# Tuning an antibody Fv against a helicase helix-turn-helix domain

The starting design is an antibody Fv modelled against a helicase helix-turn-helix domain-containing protein from Pseudobacteroides cellulosolvens, possibly just one domain of it.

Target: MKTSTIEDHLSTFVASGELKISELIEQPRLDLIVSAFKKHGTAFIQPVKEELRDDVTYGELKLVKAYLMSGRY

Starting Fv: VH: EVQLVESGGGLVQPGRSLRLSCAASGFTFSDEQMHWVRQVPGKGLEWVSGISSSGSYTGYVKSVKGRFTISRDNAKNSLYLQMNSLRAEDTALYYCVKLMDYVRADSSGDSWGQGTLVTVSS VL: DIQMTQSPSTLSASVGDRVTITCRASQSILKALAWYQQKPGKAPKFLIYKASNLARGTPSRFSGSGDGTEFSLTISSLQPDDFATYYCLERFKSPFTFGQGTKVEIK

Backbone model:
């Protein structure tokens, strides 16, 4: 199973609410990523990655994007 | 009232270039991501390209990547599409589109221009 | 890239009919789906966002539903103004993908 497939499954569970984002990402880190998405929007993930650099992973960004787009937050 | 007015379309030969423009008004242009969508007359819609609010990031459909360049001038409330190496299959009506962002609290609804026709033919 | 499959391609109906149009995504797009109406010679008109929210000015006879991969647009009682072509658009990730369109024609 590829890493991207695992991340896609976790994103689905976060979006559905079956898995709480707070159990995967500590609150200060979540706040940082959420703020960057609210600044840049969700159409392009790369501006968020470039702003936050090595502080975050693409996997974390996928999870937070799914969380935000789900509207469960 | 949101208005999006496209210009720059015309008849050109294959391999040539065109530059499309879109003048925007009635909203804060620099806050919004902008897009180009095209439609072959009598056919369906195809998303072509998008650009972030700052202009720092762009996206393209595979068939135009490397040939088309989206850009914006936020001081002039203008969106552009530079189309190089045009092909017959690029023949379409090109719409300037503001798309709602589903995450931003202040993002407004979608708006479309009336389109500018590009015909690529001998 | 995400594939969007819209059906039917053409739908013949009478004024007053209940009509339903569907879109299927090749992968989950959550509720990130928009619907547009287009009449010949006109730009597409924004109808529905986030699968089920009516855009400003959309008549209440329109409704949308779906989550994940399966989505529908329903017109509860078709009016003369509703004969048009309808498109779905996934808004989940770039490059964004339209469905092929559904032409609703008078019977």
């Amino acid at each position: 199973m590829k890493t991207s497939t695992i991340e896609d499954h976790l994103s689905t569970f976060v979006a559905s609410g079956e898995l709480k984002i707070s159990e995967l990402i500590e609150q200060p880190r979540l706040d940082l990523i959420v703020s960057a998405f609210k600044k840049h929007g969700t159409a392009f993930i790369q501006p968020v990655k470039e702003e936050l650099r090595d502080d975050v992973t693409y996997g974390e960004l996928k999870l937070v994007k799914a969380y935000l787009m789900s509207g469960r937050y | 009232e949101v208005q999006l007015v496209e210009s720059g379309g015309g008849l050109v030969q294959p391999g040539r270039s065109l530059r499309l423009s879109c003048a925007a008004s009635g909203f804060t242009f620099s806050d919004e991501q902008m897009h180009w969508v095209r439609q072959v007359p009598g056919k369906g819609l195809e998303w072509v390209s998008g650009i972030s609010s700052s202009g720092s990031y762009t996206g393209y459909v595979k068939s135009v990547k490397g040939r088309f360049t989206i850009s914006r001038d936020n001081a002039k409330n203008s969106l552009y599409l530079q189309m190089n190496s045009l092909r017959a299959e690029d023949t379409a009506l090109y719409y300037c589109v503001k798309l709602m962002d589903y995450v931003r609290a202040d993002s407004s609804g979608d708006s479309w221009g009336q389109g500018t026709l590009v015909t690529v033919s001998s | 890239d995400i594939q969007m499959t819209q059906s039917p391609s053409t739908l013949s109906a009478s004024v007053g009919d209940r009509v339903t149009i569907t879109c299927r995504a090749s992968q989950s797009i959550l509720k990130a789906l928009a619907w547009y109406q287009q009449k010949p010679g006109k730009a597409p008109k924004f109808l529905i966002y986030k699968a089920s929210n009516l855009a400003r000015g959309t008549p209440s006879r329109f409704s949308g539903s779906g989550d994940g991969t399966e989505f529908s647009l329903t017109i509860s009682s078709l009016q003369p103004d509703d004969f048009a072509t309808y498109y779905c658009l996934e808004r989940f990730k770039s490059p964004f993908t339209f469905g092929q369109g559904t032409k609703v024609e008078i019977k």

HC and LC mark the binder's heavy and light chains, each numbered sequentially, and residues without either label belong to the target. The structures and every shift in binding come from computation, not experiment.

In CDR-H2, HC S52 and HC Y57 rest against F44, with the tyrosine also covering Q46, P47 and E50. In CDR-H3, HC D101 hydrogen-bonds to the T42 backbone, while HC V103 sits against K38, T42 and L68. LC L30 meets A15 and A66, the LC F92 backbone hydrogen-bonds to K65, and LC F96 contacts A43.

Each mutant is built on and compared with the baseline, the best design so far.

## 1. HC Y102F

The substitution is Y to F at HC position 102, a CDR-H3 residue with no consistent target contact. The modelled interaction is essentially unchanged, so the baseline stands. Phenylalanine finds no lasting partner either, suggesting the hydroxyl matters little here.

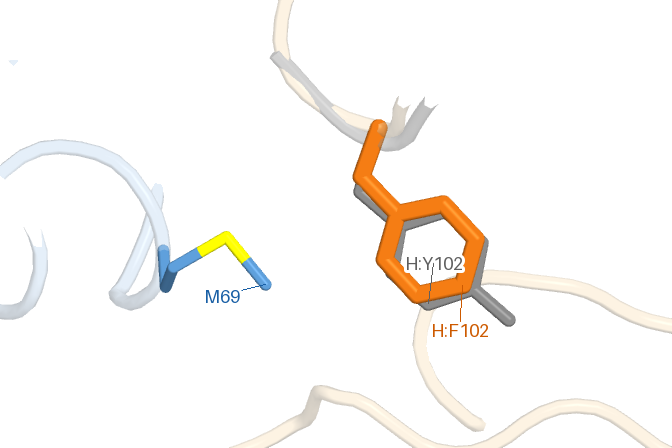
HC Y102F near M69, with the old side chain gray, the new one orange and target residues blue. Throughout, dashed lines are the polar contacts of just the one model drawn; some don't hold up in repeat predictions, and the text doesn't count them.

## 2. HC G50S

This mutant has G to S at HC position 50, where the CDR-H2 glycine grazes F44. The calculation disfavors it, and glycine stays. No reliable pose emerges, so crowding is only a guess.

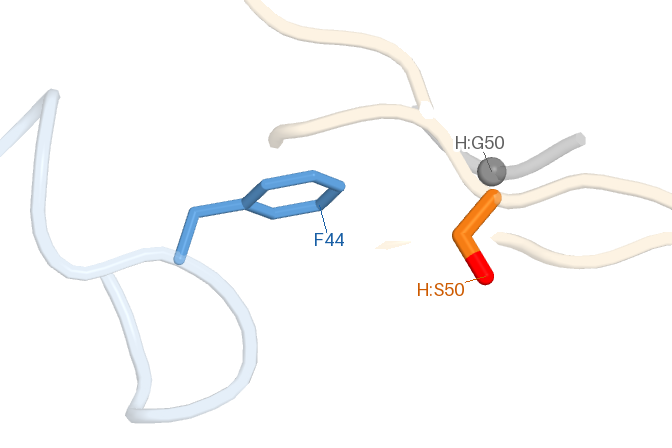
HC G50S beside F44.

## 3. HC Q33N

In CDR-H1, Q to N at HC position 33 shortens a side chain that brushes A43. The modelled interaction gets stronger, making this the baseline. Asparagine hydrogen-bonds to the H40 backbone and lies against F44, while HC S56 gains a hydrogen bond to E50. The shorter amide probably fits this target loop better.

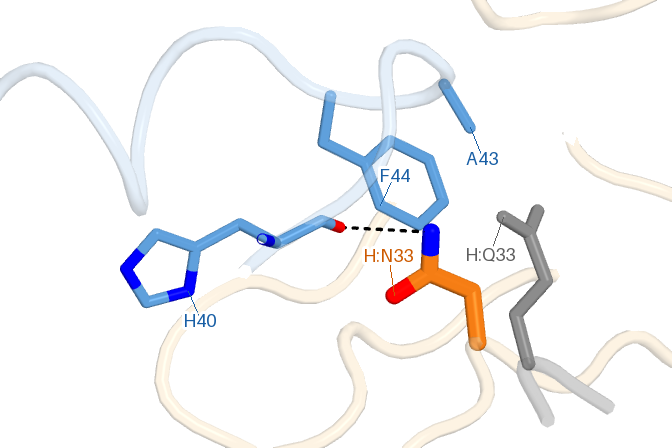
HC Q33N with H40, A43 and F44.

## 4. LC K31R

K to R at LC position 31 replaces a CDR-L1 lysine with no regular target partner. Predicted binding holds level, and lysine is retained. Arginine only skims M69 and S70, apparently too lightly to matter.

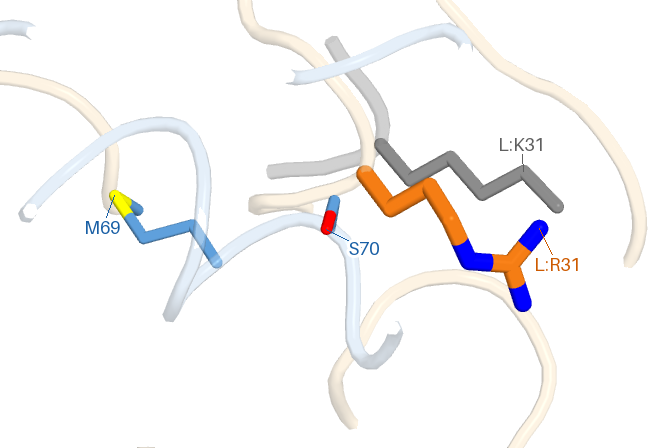
LC K31R near M69 and S70.

## 5. HC R104K and LC S94T

Here R to K at HC position 104 accompanies S to T at LC position 94. The arginine hydrogen-bonds to the K39 backbone and contacts G41, while the CDR-L3 serine touches F44.

The calculation favors the pair, and both carry forward. Lysine lies along K39, H40 and G41, and threonine keeps the F44 contact. HC V103 gains F37, HC A105 forms a backbone-to-backbone hydrogen bond with K38, and LC L30 reaches M69. CDR-H3 may be settling closer, though neither substitution can be credited alone.

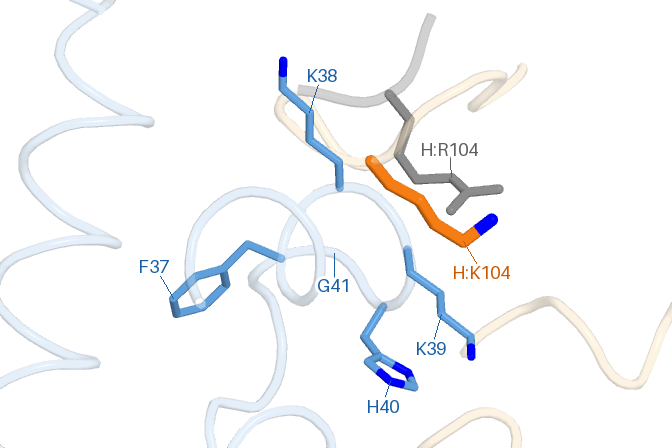
HC R104K by the target stretch from F37 to G41.

## 6. HC G50M

G to M at HC position 50 puts a long, flexible side chain where glycine skims F44. The modelled interaction gets weaker, and the mutant is dropped. Methionine reaches A43 and F44, but HC N33 and LC T94 lose F44, and LC F96 loses A43. It seems to displace neighbors already serving this loop.

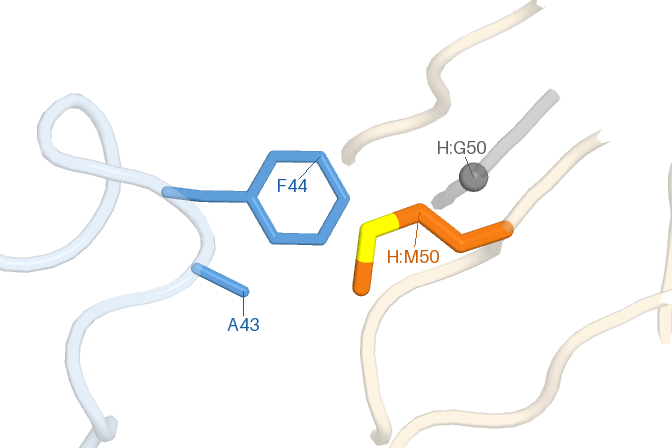
HC G50M with A43 and F44.

## 7. HC Y57W

Y to W at HC position 57 enlarges the ring covering Q46, P47 and E50. This is disfavored by the calculation, so tyrosine remains. Tryptophan keeps Q46 and P47 but loses E50, perhaps because a bulkier ring without a hydroxyl suits this polar helix face less well.

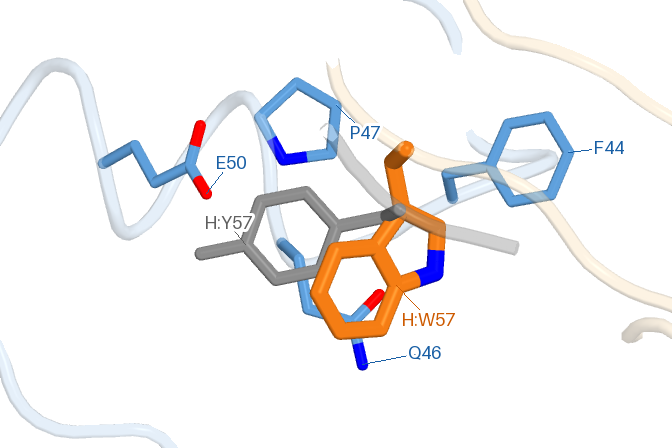
HC Y57W with F44, Q46, P47 and E50.

## 8. HC G59A and HC K104S

G to A at HC position 59, which grazes F44 from CDR-H2, comes with K to S at HC position 104, which lies along K39, H40 and G41. Together they weaken the modelled interaction, and neither is kept.

Alanine still only grazes F44, and serine has no stable contact. HC N33 regains its H40 hydrogen bond, absent in this baseline, but HC V103 loses F37 and HC A105 loses its K38 bond. Lost reach at HC 104 is a plausible cause, though it is not isolated.

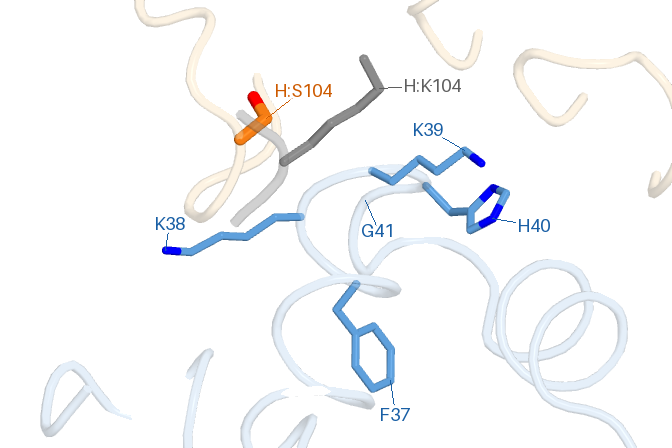
HC K104S by target residues F37 to G41.

## 9. HC N33M

N to M at HC position 33 replaces the amide resting on F44. The calculation disfavors the mutant, leaving asparagine in place. Methionine contacts A43 and F44, but HC K104 loses K39, HC A105 its K38 bond, and LC F96 its A43 contact. As with glutamine, the side chain may be too long.

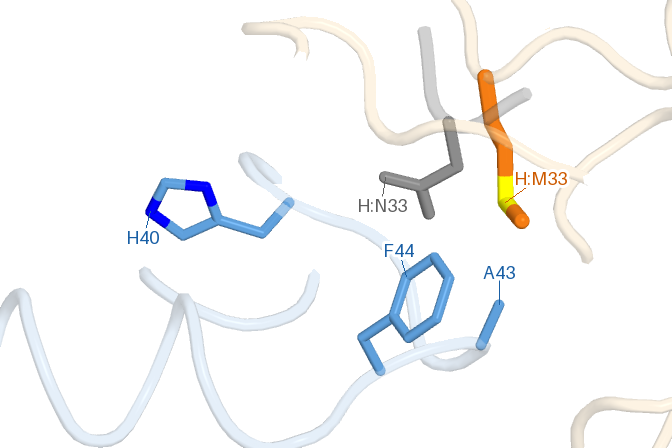
HC N33M with H40, A43 and F44.

## 10. LC L30G

L to G at LC position 30 removes a side chain contacting A15, A66, M69 and S70. The modelled interaction strengthens, and glycine joins the baseline. It only brushes the target, but LC K31 now forms a backbone-to-backbone hydrogen bond with M69. HC D101 also gains packing against T42, and HC V103 against K38. Removing bulk probably lets CDR-L1 approach or bend more easily.

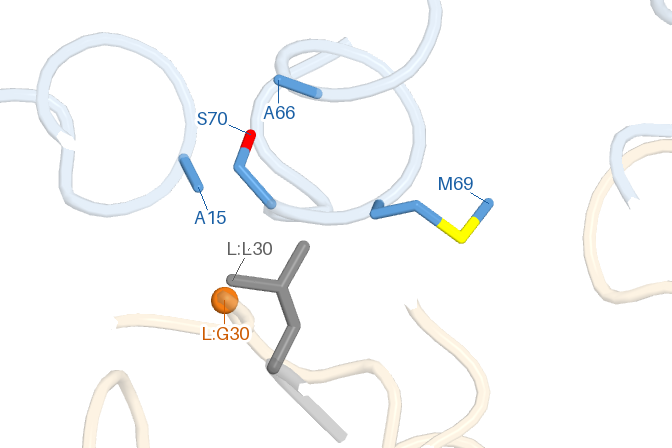
LC L30G with A15, A66, M69 and S70.

## 11. HC G50F

G to F at HC position 50 introduces an aromatic ring where glycine lightly touches F44. The modelled interaction gets far weaker, and the substitution is discarded. There is no trustworthy pose, but a rigid ring plausibly has no room here.

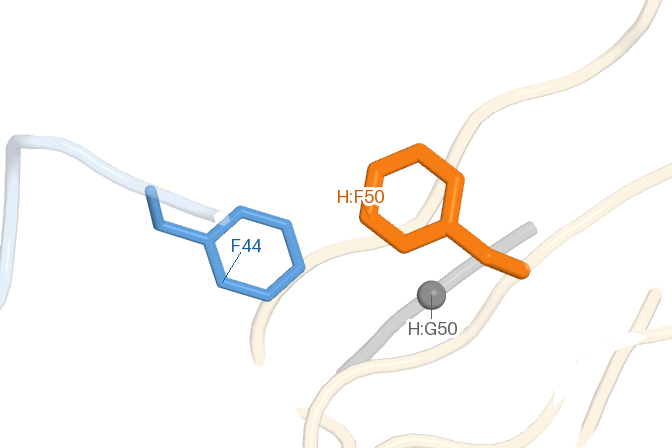
HC G50F beside F44.

## 12. LC K31R

K to R at LC position 31 returns, now that the lysine's backbone bonds to M69. The calculation shows no real preference, so lysine stays. Arginine preserves that bond and adds contact with S70, suggesting the backbone does the useful work.

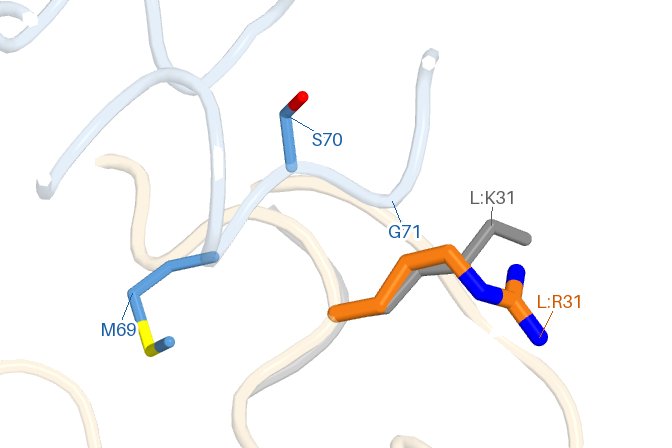
LC K31R with M69, S70 and G71.

## 13. LC K93Q

K to Q at LC position 93 neutralizes a CDR-L3 residue that skims K65. Predicted binding hardly moves, and the baseline stands. Glutamine touches K65 just as lightly, so any repulsion between the lysines is probably minor.

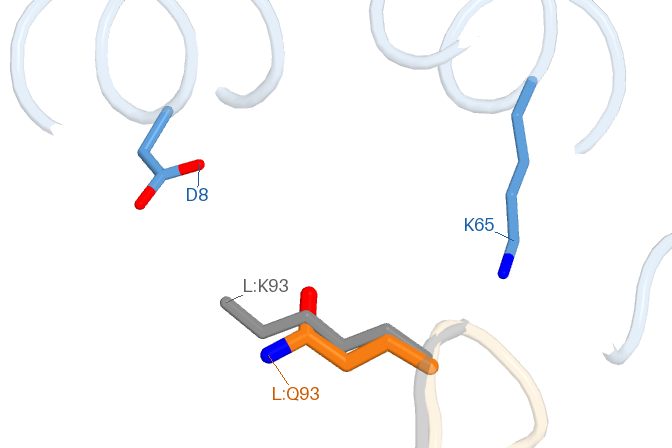
LC K93Q near D8 and K65.

## 14. HC G50L and HC Y102H

This mutant combines G to L at HC position 50, which grazes F44, with Y to H at HC position 102, which now brushes M69 and Y73. The pair is disfavored by the calculation and set aside.

Leucine presses on F44, while histidine only skims Y73. HC Y57 gains a hydrogen bond to E50 and HC K104 contacts H40, but LC F96 loses A43. That loss echoes methionine at HC 50 and suggests crowding, although histidine may contribute.

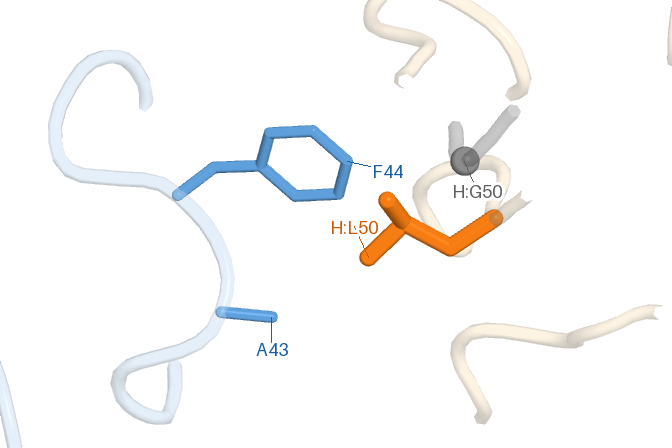
HC G50L with A43 and F44.

## 15. HC G50S and LC F92L

G to S at HC position 50, at the edge of F44, is paired with F to L at LC position 92, whose ring spans A15, A66 and M69. The modelled interaction weakens, so both revert.

Serine contacts F44, while leucine keeps only M69. HC Y57 gains P47 and an E50 hydrogen bond, and HC Y102 settles against M69, but LC F96 again loses A43. Serine was already disfavored alone, so the cost of losing the ring is uncertain.

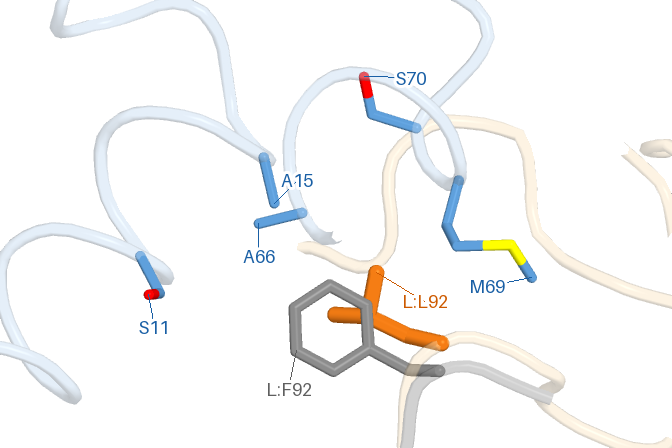
LC F92L with S11, A15, A66, M69 and S70.

## 16. HC T58A

T to A at HC position 58 trims a CDR-H2 residue with no persistent target contact. The calculation favors it, and it enters the baseline. Alanine makes no lasting contact either, so the contacts leave this gain unexplained.

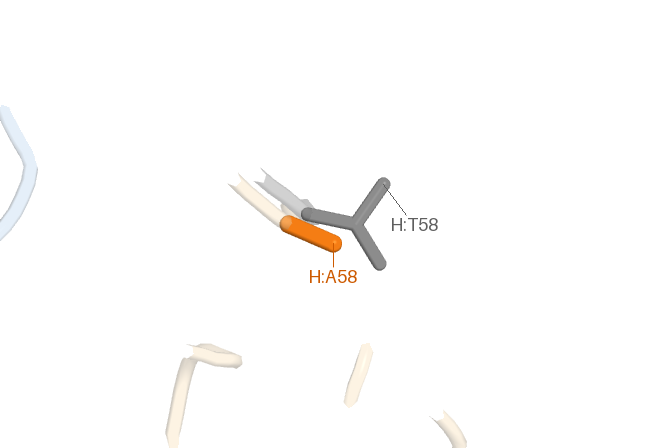
HC T58A, with no target residue close enough to draw.

## 17. HC Y102F and LC R91K

Y to F at HC position 102 comes with R to K at LC position 91 in CDR-L3. Both old residues graze M69, and the tyrosine also brushes Y73.

The modelled interaction gets stronger, and both are adopted. Phenylalanine packs against M69, while lysine only skims it. HC Y57 gains a hydrogen bond to Q46, and HC V103 contacts F37. A nonpolar ring should suit methionine, but phenylalanine alone was neutral earlier, so the gain may depend on LC K91 or the intervening changes.

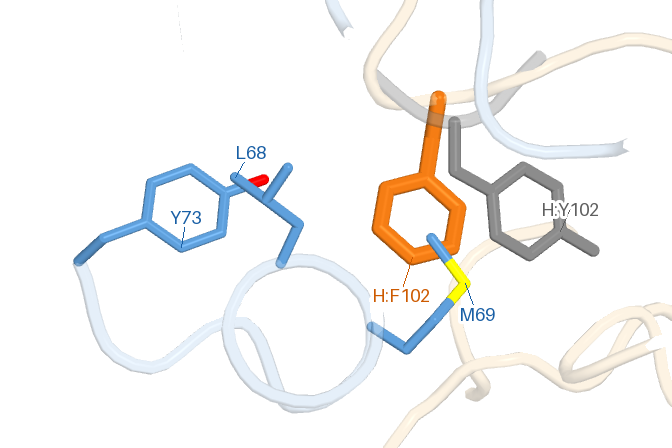
HC Y102F with L68, M69 and Y73.

## 18. LC K91E and LC T94S

K to E at LC position 91 reverses a charge at the edge of M69, while T to S at LC position 94 trims a residue resting on F44. The calculation disfavors the combination, and the baseline holds.

Glutamate still grazes M69, serine only brushes A43 and F44, and HC Y57 loses its Q46 hydrogen bond. Threonine's methyl may help against F44, but the charge reversal could also be responsible.

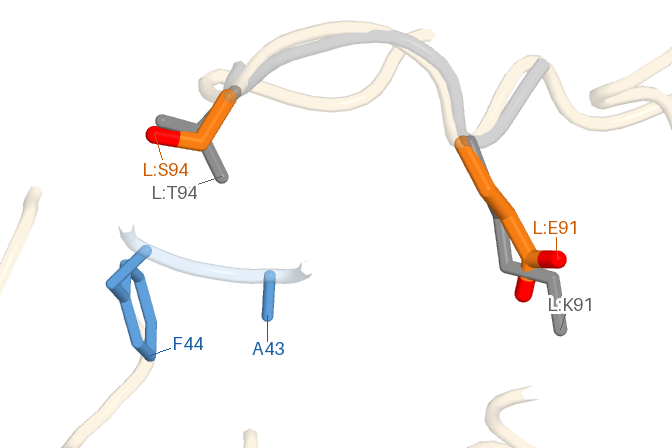
LC T94S and LC K91E, with A43 and F44.

## The resulting design

The best design comes from mutant 17: VH: EVQLVESGGGLVQPGRSLRLSCAASGFTFSDENMHWVRQVPGKGLEWVSGISSSGSYAGYVKSVKGRFTISRDNAKNSLYLQMNSLRAEDTALYYCVKLMDFVKADSSGDSWGQGTLVTVSS VL: DIQMTQSPSTLSASVGDRVTITCRASQSIGKALAWYQQKPGKAPKFLIYKASNLARGTPSRFSGSGDGTEFSLTISSLQPDDFATYYCLEKFKTPFTFGQGTKVEIK

It carries HC Q33N, T58A, Y102F and R104K, plus LC L30G, R91K and S94T. The calculation favors it over the start by a wide margin, with a confidently predicted interface.

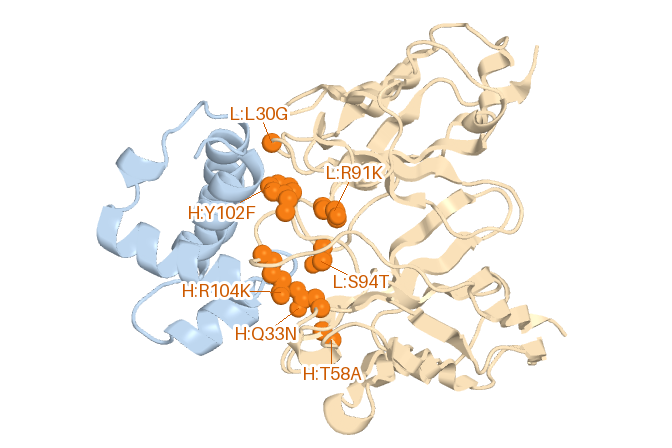
The final complex, with the target pale blue, the binder pale orange and side chains that differ from the start as orange spheres.

## What this target wants

Around the G41 to F44 loop, the predictions favor a short amide at HC 33 that can reach the H40 backbone, and glycine at HC 50. In the preferred model, HC D101 hydrogen-bonds to T42, LC T94 meets F44 and LC F96 meets A43. On the adjoining helix, tyrosine is favored over tryptophan at HC 57, where it bonds to Q46, while HC S56 bonds to E50.

Along F37 to G41, the favored CDR-H3 supplies nonpolar HC V103, long HC K104 and the HC A105 backbone. Around M69, the predictions favor glycine at LC 30, with the LC 31 backbone bonded to the target and packing from LC A32, LC F92 and HC F102. Framework residue LC D67 adds a salt bridge to R72. Alanine is favored at HC 58 for unclear reasons, while the changes tried at LC 31 and LC 93 make little difference.

The predictions argue against every side chain tried at HC 50 and against longer ones at HC 33. Shrinking HC K104, LC F92 or LC T94, or making LC 91 acidic, also looks unhelpful, though those were tested only in pairs. Extra bulk against A43 and F44 tends to cost the contacts that neighboring residues already make.